# Mutating a minibinder against a DUF6970 domain-containing protein

The target was a DUF6970 domain-containing protein from Bacteroidota.

Target sequence: MKRYIILIIGLSIVYISSCQKLNIEKGTPKCITSLIKDFDNSQNCMDSVNVKKYSFQGKIVYVFNPGICGADMTSEVVDYNCNSLGFLGGISGNTIINCEDFSHAKFESVTWEKK

Starting binder sequence: SELEKIFIKLHIEEIKKLTDDLIDAIERLAKPENKSDQMKSMIRSRIISLTTELIIEITTLKIFLEQLN

This is the structural model for those sequences.
């Protein structure tokens, strides 16, 4: 009795752990992939949490969107070498990254979306 | 039995994966790159989470091995 119960519980835990692989867009830099794993771990919100890829000032950048579960949230903008370029939104409603309005950025793709 | 061997193997593989992820996170936190305070906080939080998962996996395997005999 105990052996079968423990085997079932153990097998379920291992399967759940093995099936929790993140679906991240292929070709994403490794450092960004690692940050996405950190971001996913840190986010309790399940609504509109994602990372989006943009072209901005001739370079690829990634916007880490924390979702809509809180007020005055910020979205961190990160370059392809994983340097922080600053934050969008917040109390100030900031739209400026590296001295330019981020509205000029061209959306490229969704790199990752929390499910 | 074969099921018992499979169970042990799968748990060992998960422990190896978690250990590799933990080493990577610690190395990333130690690097002198231009990390925001938010990035550092997220990496630290992941390190804690990975450590907790390792404790669970090791404890599960320990309990299972104690039941084999």
């Amino acid at each position: 009795m105990k052996r079968y119960i423990i085997l079932i519980i153990g097998l379920s835990i291992v399967y759940i752990s093995s099936c929790q692989k993140l679906n991240i867009e292929k070709g994403t830099p490794k450092c960004i992939t690692s940050l996405i794993k950190d971001f996913d771990n840190s986010q309790n919100c399940m609504d509109s949490v994602n990372v989006k890829k943009y072209s901005f000032q001739g370079k690829i950048v990634y916007v880490f969107n924390p979702g809509i579960c809180g007020a005055d949230m910020t979205s961190e903008v990160v370059d392809y070498n994983c340097n922080s370029l600053g934050f969008l939104g917040g109390i100030s409603g900031n739209t400026i990254i590296n001295c330019e309005d981020f509205s000029h950025a061209k959306f490229e793709s969704v790199t990752w979306e929390k499910k | 039995s074969e099921l018992e061997k499979i169970f042990i193997k799968l748990h060992i593989e998960e422990i190896k994966k978690l250990t590799d992820d933990l080493i990577d996170a610690i190395e990333r936190l130690a690097k002198p790159e231009n990390k925001s305070d938010q990035m550092k906080s997220m990496i630290r939080s992941r390190i804690i989470s990975l450590t907790t998962e390792l404790i669970i996996e090791i404890t599960t395997l320990k309990i299972f091995l104690e039941q084999l005999n």

All structures and binding outcomes here came from prediction, and none was measured.

## The binder's loop and the middle of the interface

Trial 1 mutated the starting binder, the first baseline, by changing His11 to Phe and Ser36 to Glu. The calculation strongly disfavored the pair and could not place the variant reliably. His11 had made no lasting contact, whereas Ser36, in the loop between the binder's two helices, had hydrogen-bonded to target Glu76 and rested against target Phe87. A carboxylate there would plausibly repel Glu76.

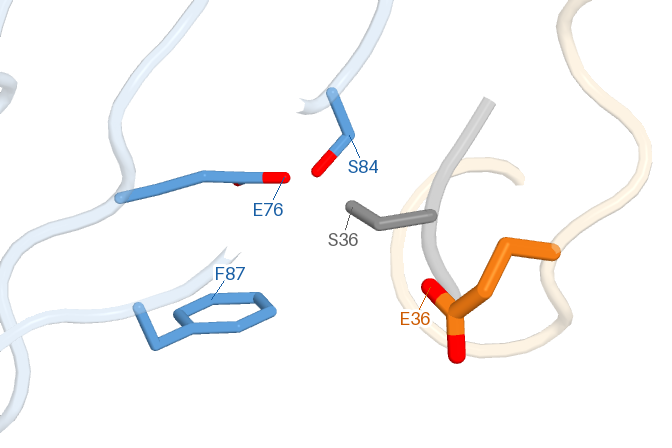
Binder Ser36 to Glu, overlaid on the earlier pose near target Glu76, Ser84 and Phe87, with the old side chain gray, the new one orange and target residues blue. In every panel, a dashed line is a polar contact in that particular model; the text goes by what most predictions agree on, which may be fewer bonds.

In trial 2, Phe7 to Leu and Ser49 to Gly gave a predicted loss. Leu7, in the first helix, found a contact with target Gly10, but Gly49, in the second, lost the serine's hydrogen bond to target Asn41. Binder Arg46 also left target Lys37. Glycine offers no side chain and tends to loosen helices, which may have contributed.

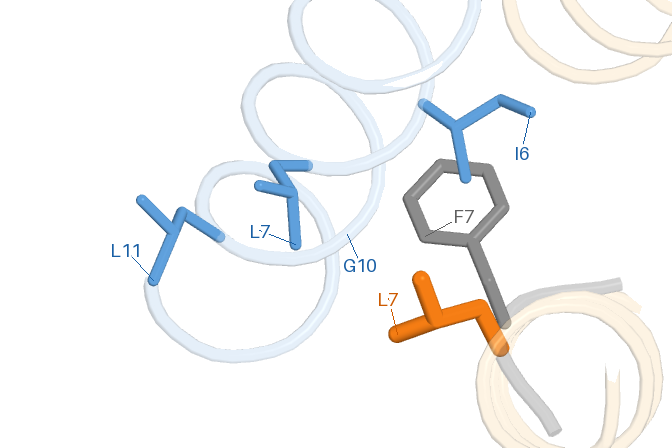
Binder Phe7 to Leu, with target Ile6, Leu7, Gly10 and Leu11.

Trial 3 combined Lys17 to Val with Arg28 to Asn, and the binder became far less likely to bind, by the model. Position 17 stayed clear of the target. Arg28 had lain against target Ser34 and formed a salt bridge with target Asp38, both of which the short, neutral asparagine only grazed. Binder Arg46 picked up a bridge to Asp38, but the hydrogen bonds from binder Gln38 to target Glu76 and binder Ser49 to target Asn41 disappeared.

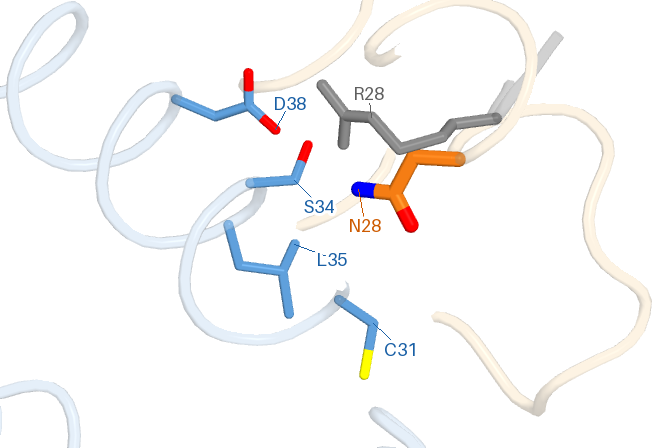
Binder Arg28 to Asn, with target Cys31, Ser34, Leu35 and Asp38.

Leu10 to Val and Arg28 to Ser, in trial 4, produced a large predicted loss. Val10 gained packing against target Tyr15, but Ser28 held no contact, and binder Gln38 again lost its bond to target Glu76. Arg46 once more bridged to target Asp38. Both replacements of Arg28 suggested that its reach and charge mattered, although neither was tested alone.

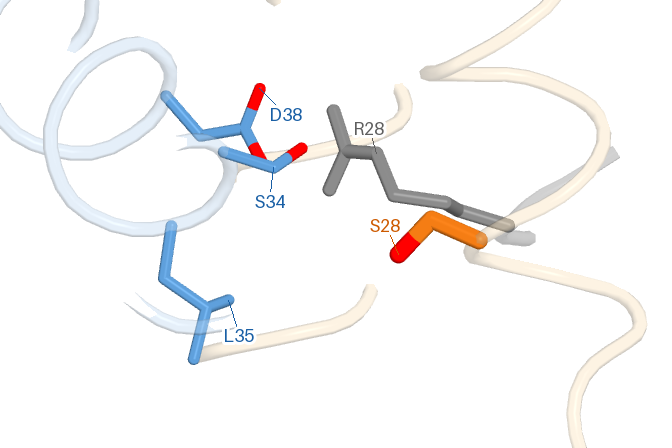
Binder Arg28 to Ser, with target Ser34, Leu35 and Asp38.

Trial 5 changed Glu4 to Leu and Arg46 to Asp. This was heavily disfavored by the calculation, and no dependable pose emerged. Glu4 had been away from the interface, while Arg46 had lain against target Lys37. An aspartate might seem a good partner for that lysine, but it would also bring negative charge near target Asp38.

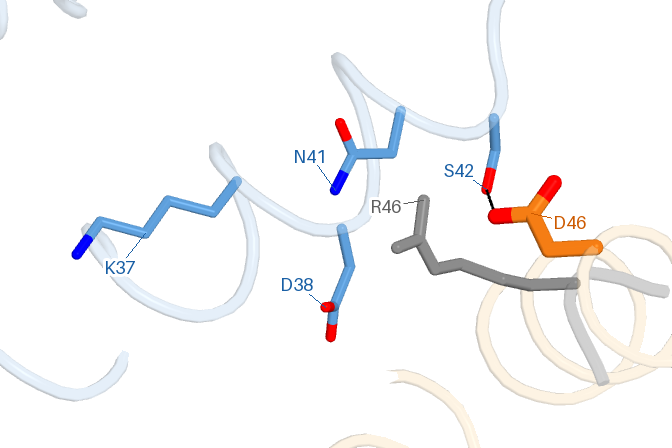
Binder Arg46 to Asp, with target Lys37, Asp38, Asn41 and Ser42.

## Along the binder's second helix

Trial 6 introduced Glu57 to His and Gln67 to Leu, for a predicted gain. His57 packed against target Ile16, where the glutamate had made no lasting contact, and a largely uncharged ring probably suited that nonpolar surface better. Leu67 only brushed target Ile8, much as the glutamine had brushed target Lys2. Elsewhere, binder Phe64 settled onto target Ile9 and binder Arg46 bridged to target Asp38. The two mutations could not be credited separately, and both entered the baseline.

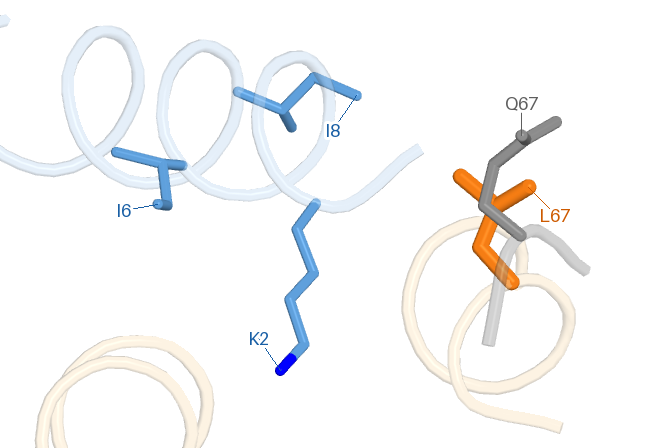
Binder Gln67 to Leu, with target Lys2, Ile6 and Ile8.

With Ile43 to Val and Leu67 to Met, trial 7 was less likely to bind than the new baseline, by the model. Position 43 still only skimmed target Asp38, Met67 packed more fully on target Ile8, and binder Ser45 gained a hydrogen bond to target Asn41. These contacts did not explain the loss.

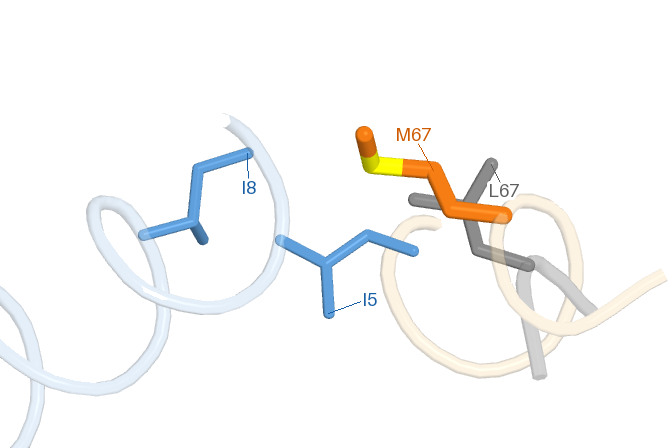
Binder Leu67 to Met, with target Ile5 and Ile8.

Trial 8, Met42 to Tyr with Glu53 to Trp, was disfavored by the calculation. Tyr42 covered the same target residues as the methionine, namely Asp38, Phe39 and Ser42, and Trp53 packed on target Tyr15, which the glutamate had hardly reached. No lost contact accounted for the result, though a rigid ring might fit position 42 less well than a flexible chain.

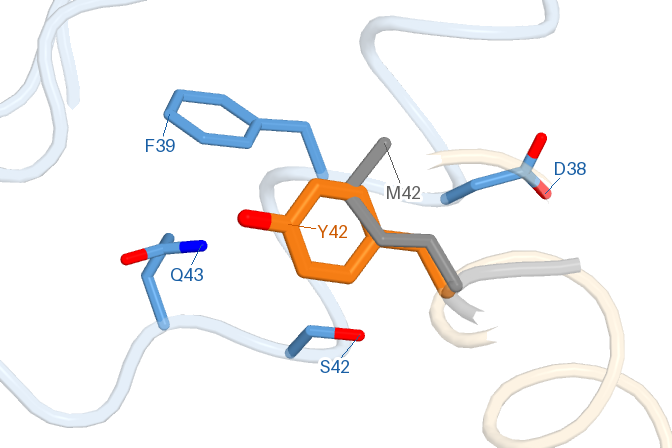
Binder Met42 to Tyr, with target Asp38, Phe39, Ser42 and Gln43.

Lys17 to Glu and Ser49 to Lys made up trial 9, which the calculation favored. Position 17 remained out of contact, while Lys49 exchanged the serine's hydrogen bond for packing against target Asn41. That bond was evidently dispensable, and a long, helix-friendly side chain may have supplied what glycine could not. Glu17 could also have helped indirectly. Both mutations were carried into the baseline.

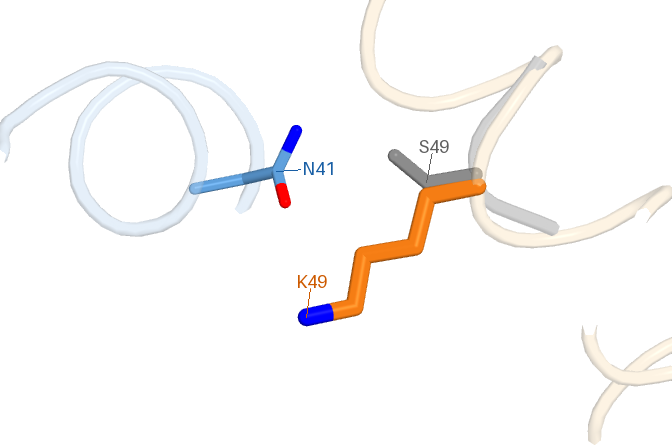
Binder Ser49 to Lys, with target Asn41.

## Around target Asp38 and Glu76

Trial 10 paired Ser36 to Asp with Arg46 to Tyr. The predicted loss was large, and the variant had no trustworthy pose. In the baseline, Arg46 lay across target Lys37, Asp38 and Asn41, bridging to Asp38 despite the like charge of Lys37 nearby. Tyrosine could not form that bridge, and Asp36 would again set an acid beside target Glu76. Either could have been responsible.

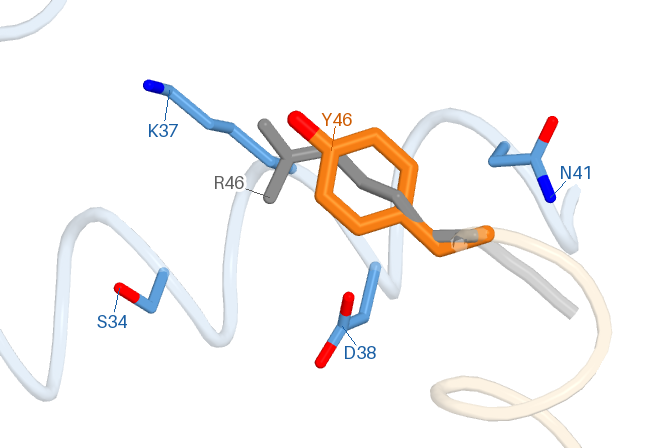
Binder Arg46 to Tyr, with target Ser34, Lys37, Asp38 and Asn41.

In trial 11, Gln38 to Glu and Ile43 to Glu left the binder much less likely to bind, by the model. Gln38 had hydrogen-bonded to target Glu76 and packed on target Phe87. Glutamate, similar in shape but lacking the amide donor, kept only a glancing contact with Glu76. Glu43 put a negative charge close to target Asp38, so repulsion at both sites was a reasonable reading. Binder Asp24 also lost the hydrogen bond to target Ser34 that it made in the baseline, while Lys49 gained one to target Asn41.

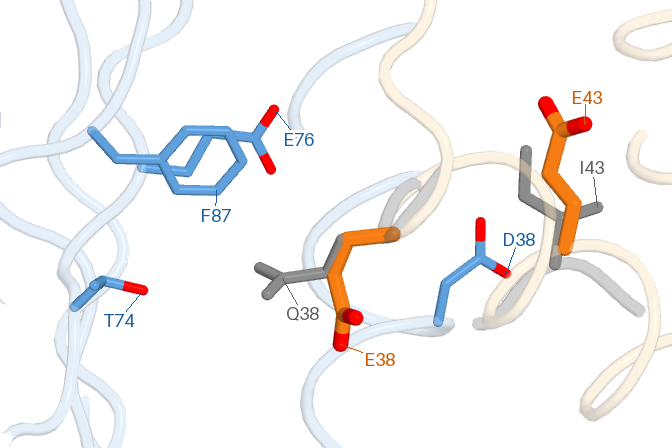
Binder Gln38 to Glu and Ile43 to Glu, with target Asp38, Thr74, Glu76 and Phe87.

Trial 12 tried Lys35 to Leu and Thr52 to Ile, with no clear predicted change. Neither position engaged the target before or after, so the added hydrophobic surface had no partner. Binder Ser36 slipped off target Phe87 at little apparent cost. The baseline was kept.

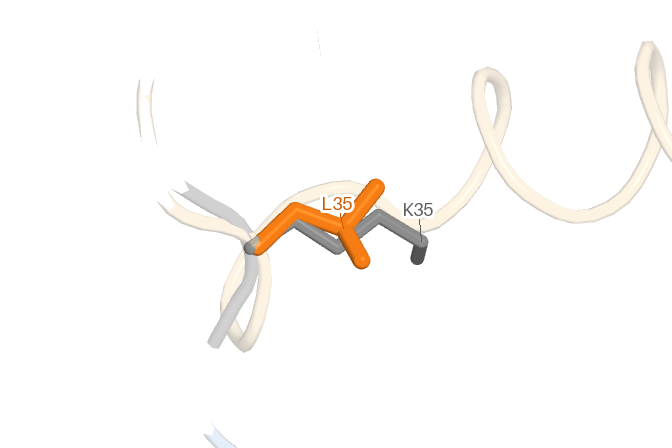
Binder Lys35 to Leu, with no target residue near enough to draw.

Phe7 to Asn and Arg46 to Ile, in trial 13, were strongly disfavored by the calculation, which found no reliable placement. By then Phe7 packed on target Ile9 and Ser12, a surface that a small polar amide would probably cover poorly. Isoleucine could not bridge to target Asp38. Acidic, aromatic and aliphatic replacements of Arg46 had all accompanied loss of the pose, pointing to a need for its long, positive side chain.

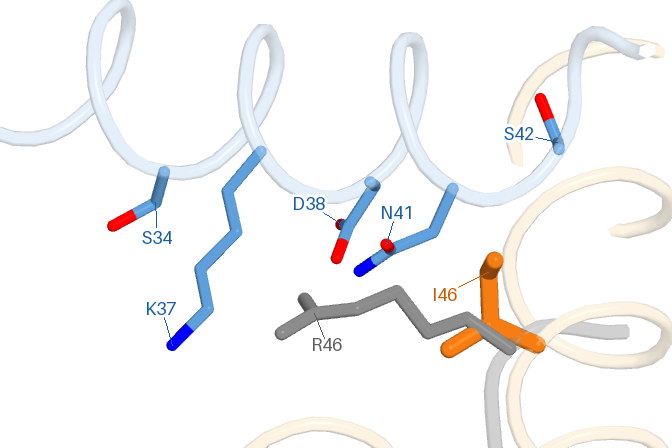
Binder Arg46 to Ile, with target Ser34, Lys37, Asp38, Asn41 and Ser42.

## The target's N-terminal helix and the binder's loop region

Trial 14 changed Asp21 to Gln and Phe64 to Tyr and brought a predicted loss. Phe64 had packed on target Ile5 and Ile9, whereas tyrosine kept only Ile5, perhaps because its hydroxyl was ill suited to that nonpolar patch. Gln21 lost a faint contact with target Lys37, and binder Asp24 lost its bond to target Ser34, so the cause was not isolated.

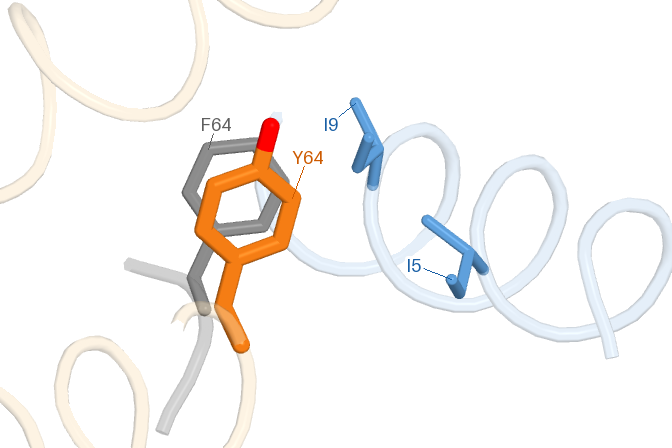
Binder Phe64 to Tyr, with target Ile5 and Ile9.

After Glu33 to Ser and Asn34 to His, trial 15 was about as likely to bind as the baseline, by the model, and was not adopted. Ser33 gave up a marginal contact with target Asn83. His34 lost a hydrogen bond to Asn83 but packed on it and on target Ser84, keeping the bonds to the Ser84 backbone. One of these joined backbone to backbone, which may explain why the side chain could vary.

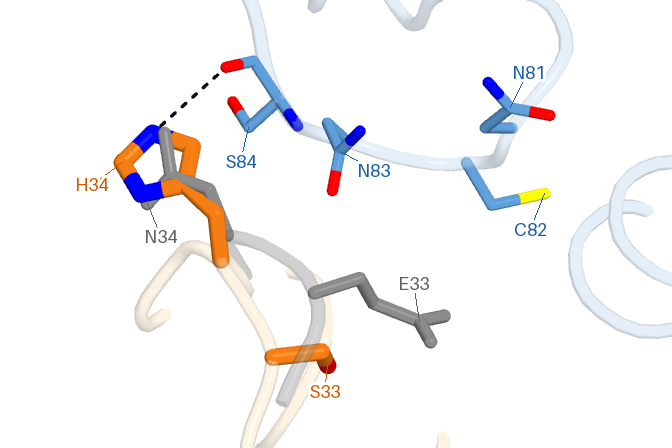
Binder Asn34 to His and Glu33 to Ser, with target Asn81, Cys82, Asn83 and Ser84.

Trial 16 combined Phe7 to Arg with Met42 to Tyr, and the calculation disfavored it. Arg7 packed on target Ile8 and hydrogen-bonded to its backbone and to target Ser12, but left target Ile9. Binder His11 came off target Ile16, and binder Phe64 off Ile9. The polar bonds may have been poor compensation for that packing. Tyr42 again kept the methionine's partners, yet appeared in a second predicted loss.

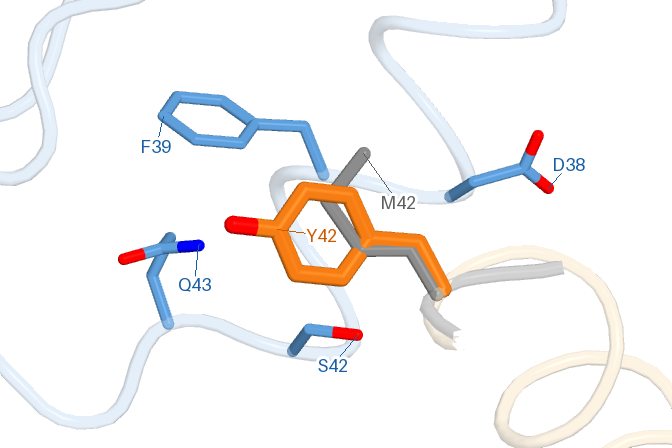
Binder Met42 to Tyr, with target Asp38, Phe39, Ser42 and Gln43.

In trial 17, Asp24 to Asn and Phe64 to Ile gave neither a predicted gain nor a loss. Asn24 preserved the hydrogen bond to target Ser34, which thus seemed not to need a charge. The pose shifted: Ile64 lay on target Ile6 instead of Ile5 and Ile9, binder Phe7 moved to target Leu7, Gly10 and Leu11, and binder His11 left target Ile16. This hydrophobic helix apparently allowed more than one packing arrangement. The baseline stood.

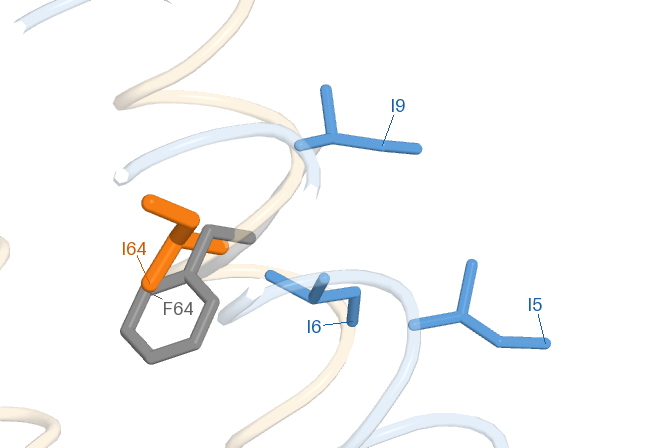
Binder Phe64 to Ile, with target Ile5, Ile6 and Ile9.

Leu3 to Ile and Met39 to Leu, in trial 18, were neither favored nor disfavored by the calculation, and were not retained. Ile3 packed more firmly on target Ile9. Leu39 kept target Leu35 and Glu76 but lost the methionine's reach to target Val78 and Ser84, and binder Met42 left target Ser42. The changes may have offset each other, or each may have mattered little.

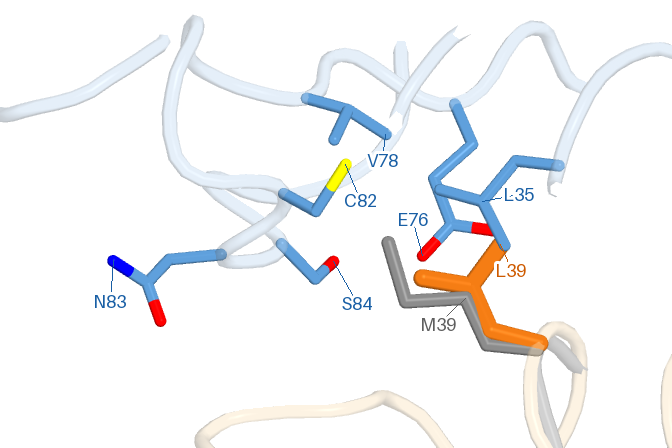
Binder Met39 to Leu, with target Leu35, Glu76, Val78, Cys82, Asn83 and Ser84.

Trial 19 made Ile6 to Val and Glu14 to Ser, leaving the predicted binding essentially unchanged and the baseline in place. The shorter side chains lost only glancing contacts with target Ile13 and Cys19, respectively, which had probably contributed little.

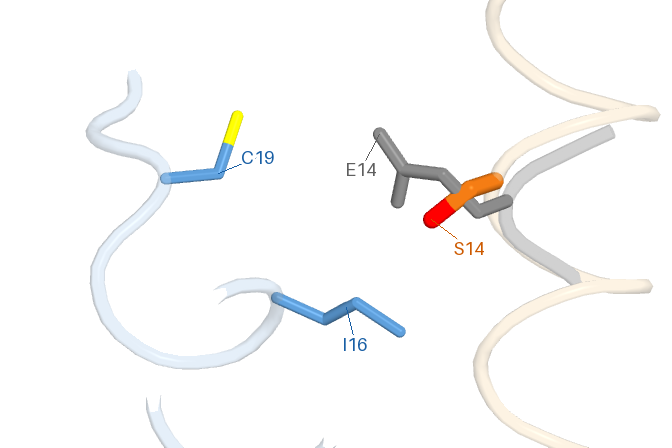
Binder Glu14 to Ser, with target Ile16 and Cys19.

## The whole complex

The best design overall was the baseline set in trial 9, carrying Lys17 to Glu, Ser49 to Lys, Glu57 to His and Gln67 to Leu. It was far more likely to bind than the starting design, by the model, and its interface was predicted with confidence.

Final binder sequence: SELEKIFIKLHIEEIKELTDDLIDAIERLAKPENKSDQMKSMIRSRIIKLTTELIIHITTLKIFLELLN

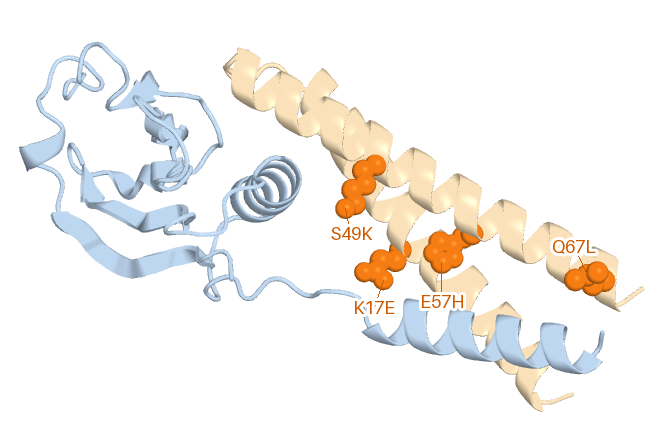
The final complex, with the target pale blue, the binder pale orange and side chains that differ from the start as orange spheres.

## What this target wants from a binder

Because mutations came in pairs, these preferences are inferences. Around target Asp38, the predictions favored long, positive side chains, Arg28 and Arg46, with Met42 packed on target Asp38, Phe39 and Ser42 and Lys49 against target Asn41. At target Glu76 and Phe87, they favored the neutral hydrogen-bond donors Ser36 and Gln38. Binder position 39 accepted methionine or leucine against target Leu35, position 34 accepted asparagine or histidine while bonding to the backbone of target Ser84, and position 24 accepted aspartate or asparagine opposite target Ser34.

Along the target's N-terminal helix, from Ile5 to Ile16, the predictions favored largely nonpolar packing by binder Phe7, Leu10, His11, His57 and Phe64, with isoleucine tolerated at 64. They argued against acids at binder positions 36, 38, 43 and 46, replacement of either arginine, glycine at 49, tyrosine at 42 or 64, and polar side chains at 7.